Interviewer: The target is a bacterial DUF86 domain-containing protein.

Target sequence: MVDKEVIESLCISIRGSLKELSDAQDIDWNKFVKDNRSRRFVERLLQIAIEAMIDIGHHIISDEGFREPQSYRDVFKVLTENGILSEDDLPKYEKIASFRNILVHHYEKIDDSIVYGIFKNNLKDLEEYVAYILSWLEKRVTR

Starting minibinder: MSREELKKIGRELVKLAKEVMGEEAEEYFKLSVDYAEGWPNDEDLEEALEGLAEIIREEAKKQ

Designer: Every structure and outcome here is computed, and none rests on a binding measurement.

Interviewer: The first step mutates the binder with Y28D, Y35D and L52F. What happens?

Designer: It underperforms the starting design in silico. On the binder's second helix, Y28 lies against target I102 and Y107, while Y35 meets target K95, I118 and N122 and hydrogen-bonds to the I96 backbone. L52 has no lasting contact. The variant cannot be placed reliably, perhaps because aspartates cover greasy surfaces poorly.

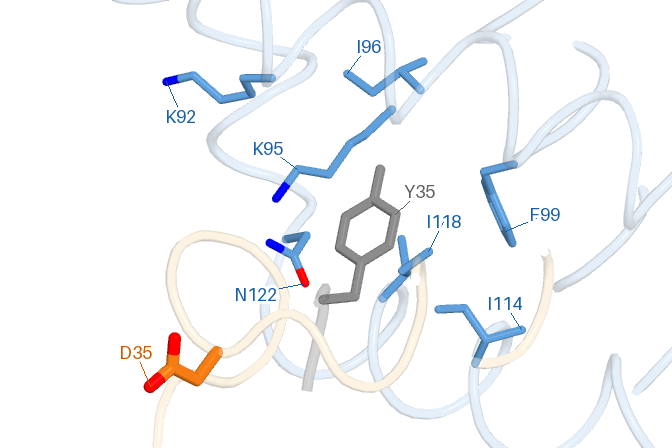
Y35D overlaid on the earlier pose near target K95, I96 and I118, with the old side chain gray, the new one orange and target residues blue. The close-ups each come from a single predicted structure, whose polar contacts are dashed; the description keeps to bonds found in a majority of the models.

Interviewer: What about Y28Q with E47R?

Designer: That comes out far ahead in the prediction and becomes the reference. Q28 keeps target I102 but lets go of Y107. On the third helix, where E47 had no regular partner, R47 rests against target W29 and S113 and forms a backbone hydrogen bond with S113. That added contact may help, though neither mutation is tested alone.

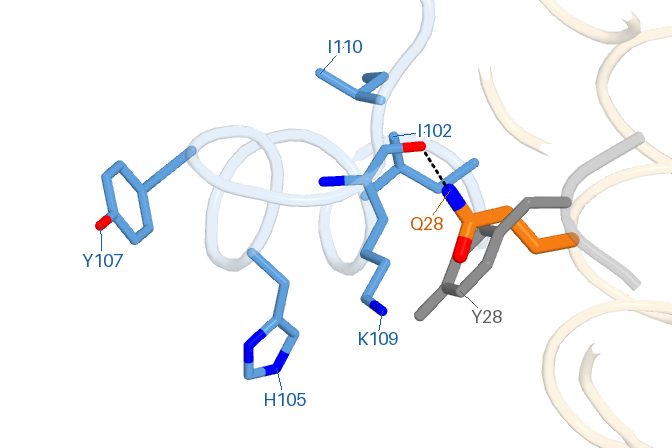
Y28Q beside target I102, Y107 and I110.

Interviewer: And D34G, P40Q and R47Q?

Designer: They underperform the reference by a wide margin in silico, leaving no trustworthy pose. Glycine removes D34's salt bridge to target K95 and may loosen the helix. The arginine meeting target W29 and S113 also goes, as does a loop proline that grazes target N121.

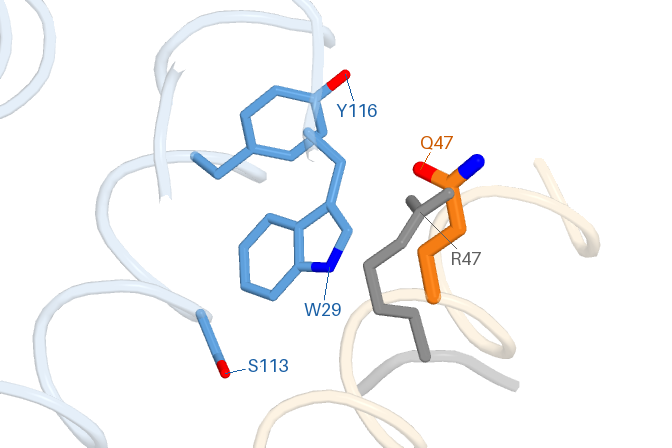
R47Q near target W29, S113 and Y116.

Interviewer: How do S32T, R47A and L52V fare?

Designer: The prediction puts them far behind. In the reference, S32 touches target I114, and L52 lies against target D111, with a backbone hydrogen bond. The new arrangement is uncertain, but alanine lacks arginine's reach, and threonine and valine branch near the backbone, which helices tend to dislike.

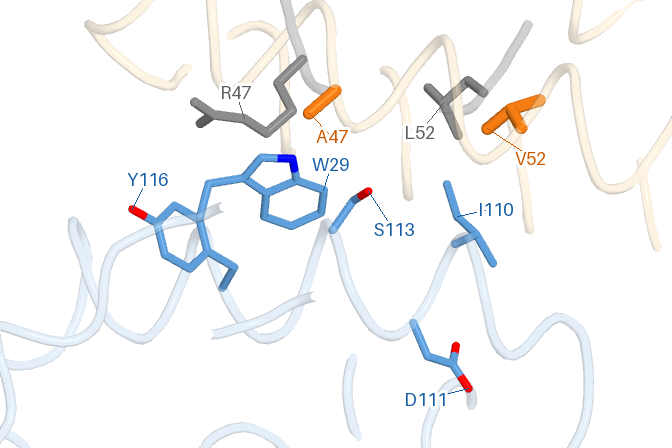
R47A and L52V with target W29, D111 and S113.

Interviewer: Next come L31V, Y35M and W39N.

Designer: These fall far behind in the prediction, with no dependable placement. L31 covers target K95, S98 and I102, and Y35 covers K95, I118 and N122. The loop's W39 spans target I114, G117, I118 and N121 and hydrogen-bonds to N122. All three side chains shrink, plausibly giving up too much buried surface.

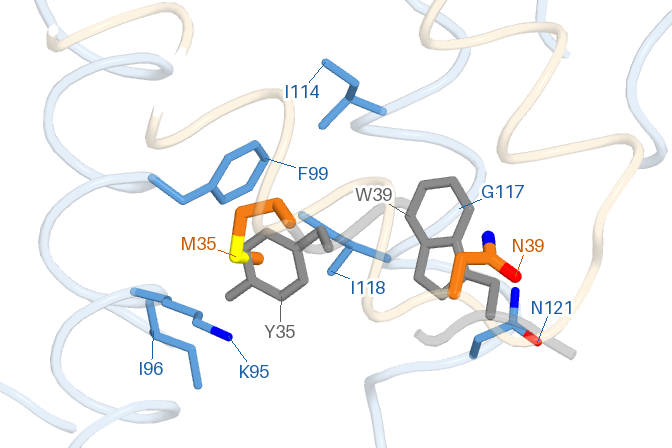
W39N and Y35M near target K95, I114 and I118.

Interviewer: What do W39D, P40E and R47E do?

Designer: In silico they underperform heavily, and the binding mode is unresolved. Acids replace the tryptophan over target I114 and I118, the neighbouring proline and the arginine beside target W29. Charge may be a poor substitute for a ring on that nonpolar patch.

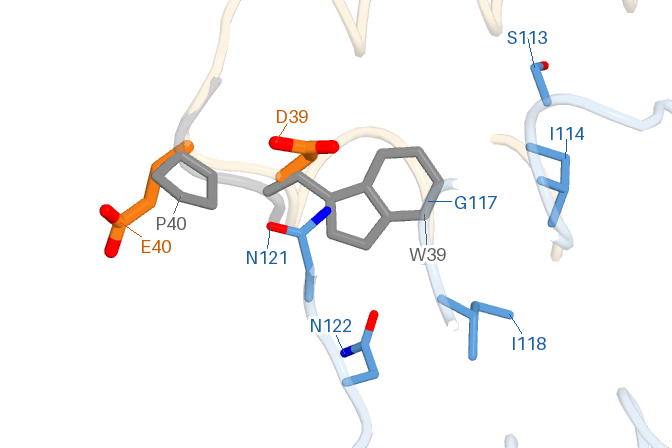
W39D and P40E superimposed on the earlier pose, near target I114, I118 and N121.

Interviewer: And P40A with D44L?

Designer: The pair lands far behind in the prediction. Leucine cannot reproduce the side-chain hydrogen bonding of D44, which is paired with target N121, and alanine frees a loop that proline restrains. Either could matter, but there is no credible pose to judge from.

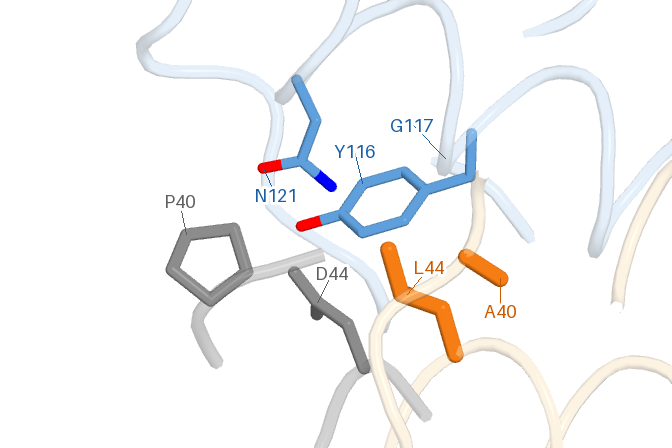
D44L and P40A beside target Y116, G117 and N121.

Interviewer: How about P40R and R47N?

Designer: This variant also underperforms greatly in silico, without a settled position. P40 only brushes target N121, so its role may be loop shape. Asparagine is much shorter than the arginine reaching target W29 and S113, and the two effects cannot be separated.

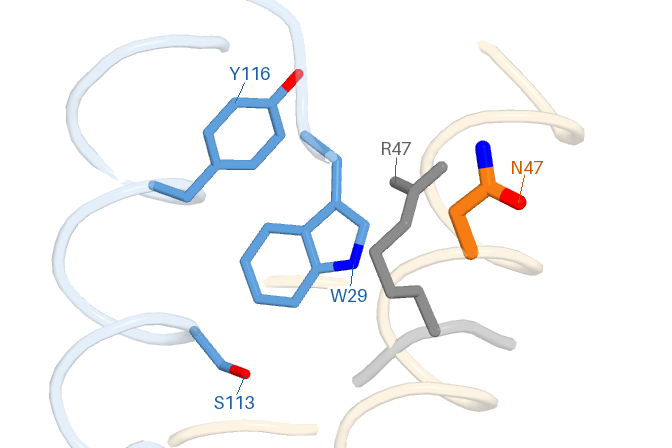
R47N with target W29, S113 and Y116.

Interviewer: What follows from L31Y, A48P and L52R?

Designer: They come out far behind in the prediction, and their contacts cannot be trusted. Tyrosine may crowd L31's site by target K95, S98 and I102. Proline probably disturbs the third helix where A48 skims target D111, S113 and I114. Arginine beside target D111 sounds attractive, but does not rescue the combination.

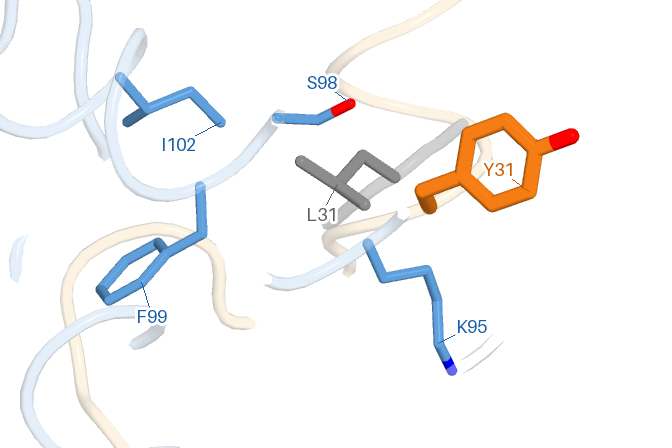
L31Y laid onto the earlier pose by target K95, S98 and I102.

Interviewer: The next step is Q28Y, S32Y and L52H.

Designer: It underperforms substantially in silico, and the binder shifts. Y28 leaves target I102 and merely grazes H105. Y32 spreads from target I114 onto I102 and I110, while H52 trades target D111 for I110. The D34 salt bridge and R47 backbone hydrogen bond disappear, suggesting that the added bulk displaces the binder.

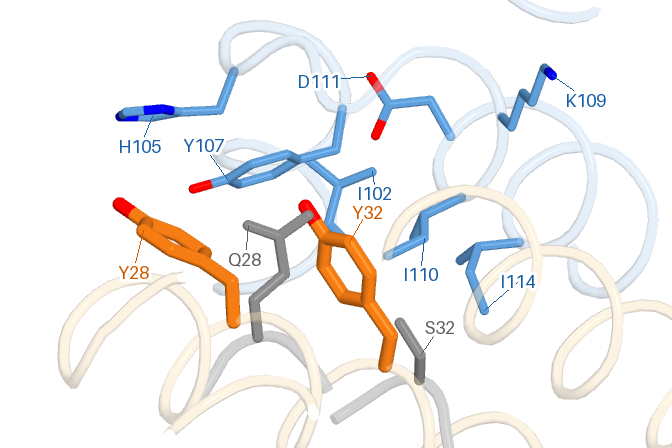
S32Y and Q28Y among target I102, H105, I110 and I114.

Interviewer: What about L31A, R47N and L52I?

Designer: The prediction leaves them far behind, with no reliable docking. Alanine offers little of L31's coverage of target K95, S98 and I102. Asparagine shortens the side chain facing target W29, and isoleucine reshapes the one beside target D111. Lost packing is a likely contributor.

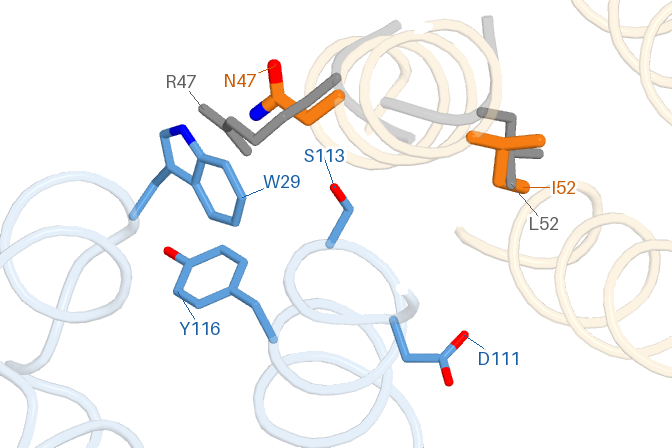
R47N and L52I near target W29, D111 and S113.

Interviewer: And D34S, Y35P and A48Q?

Designer: They trail far behind in the prediction, and the complex is poorly defined. Serine gives up the charge pairing with target K95. Proline removes the ring against target I118 and probably distorts the second helix, while glutamine needs more room than A48.

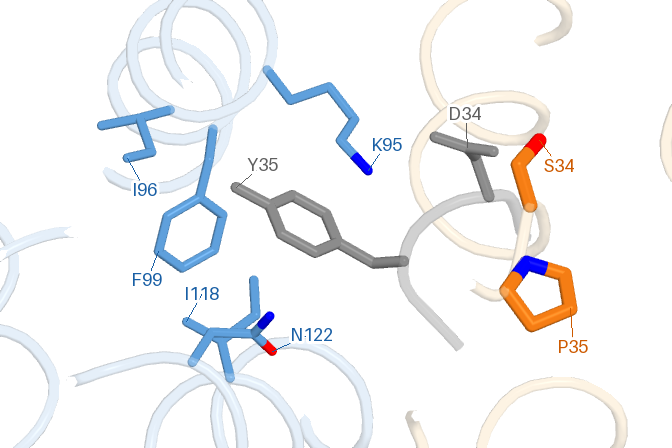
Y35P and D34S overlaid on the earlier pose, with target K95, I118 and N122.

Interviewer: How do Q28N, L52F and E59D compare?

Designer: In silico, they underperform by a large margin. N28 still meets target I102, but F52 loses target D111 and only skims I114. The shorter D59 drops E59's salt bridge to target K109. Elsewhere, W39 loses target I118 and I55 loses target D111, so the fit appears to loosen broadly.

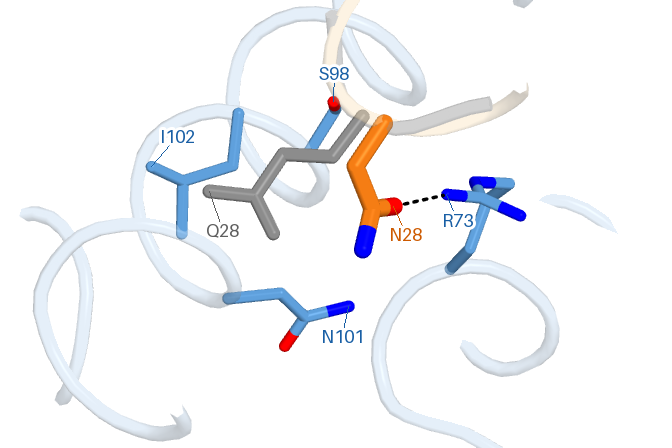
Q28N near target S98, N101 and I102, with the old binder laid onto the new pose.

Interviewer: Next are Y35I, W39Y and G51K.

Designer: These finish far behind in the prediction, with no convincing placement. Isoleucine removes the ring meeting target K95, I118 and N122, and tyrosine alters the one over target G117. Lysine adds a long chain where G51 just brushes target D111. Which change hurts is unclear.

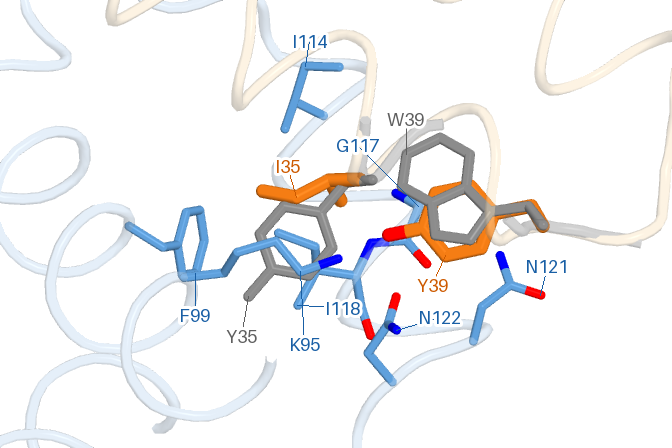
W39Y and Y35I set on the earlier pose near target K95, G117 and I118.

Interviewer: What happens with S32A, W39F and R47D?

Designer: This step outperforms the reference in silico and replaces it. The binder shifts, and A32 adds target I110 to I114. F39 keeps target G117 but moves from I114, I118, N121 and N122 to W29, S113 and Y116. D47 gives up target S113 and hydrogen-bonds to W29, so arginine is not essential there.

Binder Q28 and F29 gain target I110, and binder M21 reaches target Y107. Meanwhile Y35 loses target N122, D44 its bond to target N121, and I55 target D111. The new nonpolar packing may outweigh those losses, but the credit belongs to the set.

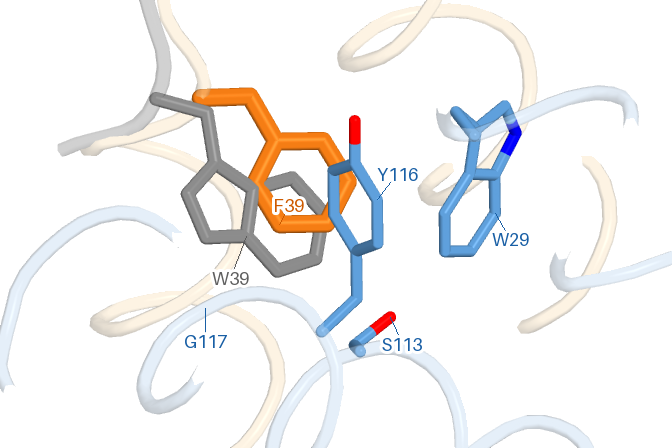
W39F by target W29, S113, Y116 and G117, with the old binder superimposed on the new pose.

Interviewer: And D47E with E54R?

Designer: The prediction places them far behind the new reference. The longer E47 loses the hydrogen bond to target W29 and hardly reaches it. R54 loses E54's salt bridge to target K109, which it might now repel. I55 gains target K109, but F39 leaves target G117 and D34 packs less against target K95.

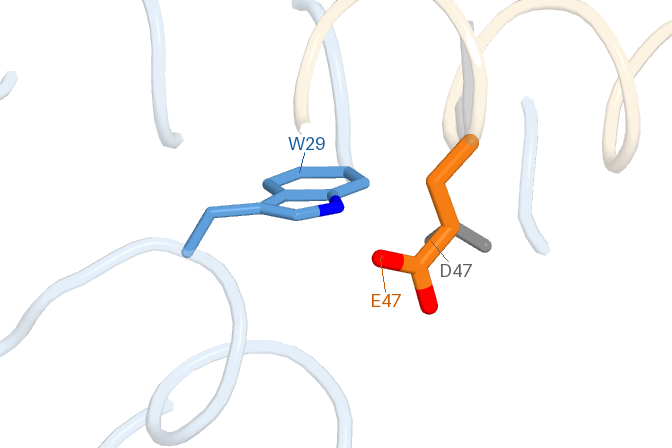
D47E beside target W29.

Interviewer: What about K30E, R57E and K61R?

Designer: They come out ahead in the prediction and are carried forward. None touches the target consistently, before or after. Elsewhere, Y35 regains target N122 and P40 meets target K120, while G38 loses a backbone hydrogen bond to target N121. The more negative charge might help, but the mutated residues' contacts do not explain the gain.

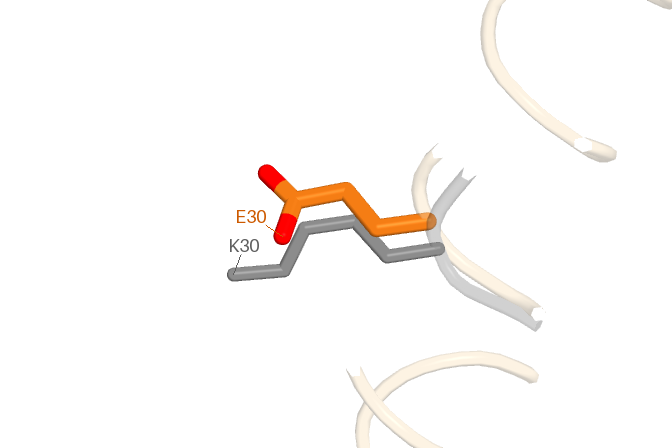
K30E, with no target residue close enough to be drawn.

Interviewer: How do A32V, L52I and E59M do?

Designer: They underperform sharply in silico, with no dependable pose. Valine may crowd A32's place against target I110 and I114, and isoleucine reshapes L52's surface against I110. Methionine cannot match E59's hydrogen bonding to target Y107.

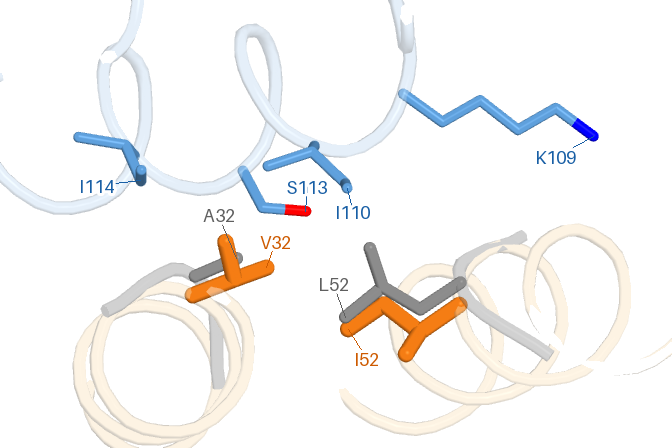
A32V and L52I near target K109, I110 and I114.

Interviewer: Which design is best overall?

Designer: The one carrying Y28Q, K30E, S32A, W39F, E47D, R57E and K61R. It far outperforms the start in silico, and its interface is predicted with confidence.

Final sequence: MSREELKKIGRELVKLAKEVMGEEAEEQFELAVDYAEGFPNDEDLEDALEGLAEIIEEEARKQ

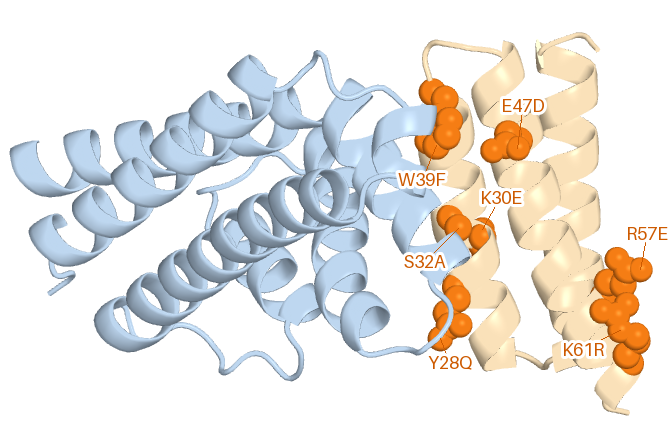
The final complex, with the target pale blue, the binder pale orange and side chains that differ from the start as orange spheres.

Interviewer: So what does this target want from a binder?

Designer: The predictions favor nonpolar coverage of target I102, I110, I114 and I118, supplied by binder F29, L31, a small A32, Y35, L52 and I55, with Q28 alongside. They favor phenylalanine at binder position 39, against target W29, S113, Y116 and G117, with P40 kept in the loop. Binder acids provide the polar anchors: D34 for target K95, a short D47 for target W29, and E59 for target Y107, which binder M21 and I55 also touch.

They disfavor combinations that put proline in the helices, add bulk at binder 32 or 52, shrink L31, remove Y35's ring, make position 39 small and polar, or reverse E54's charge. Since mutations always come in groups, these preferences are inferences about predicted binding, best applied to the arrangement as a whole.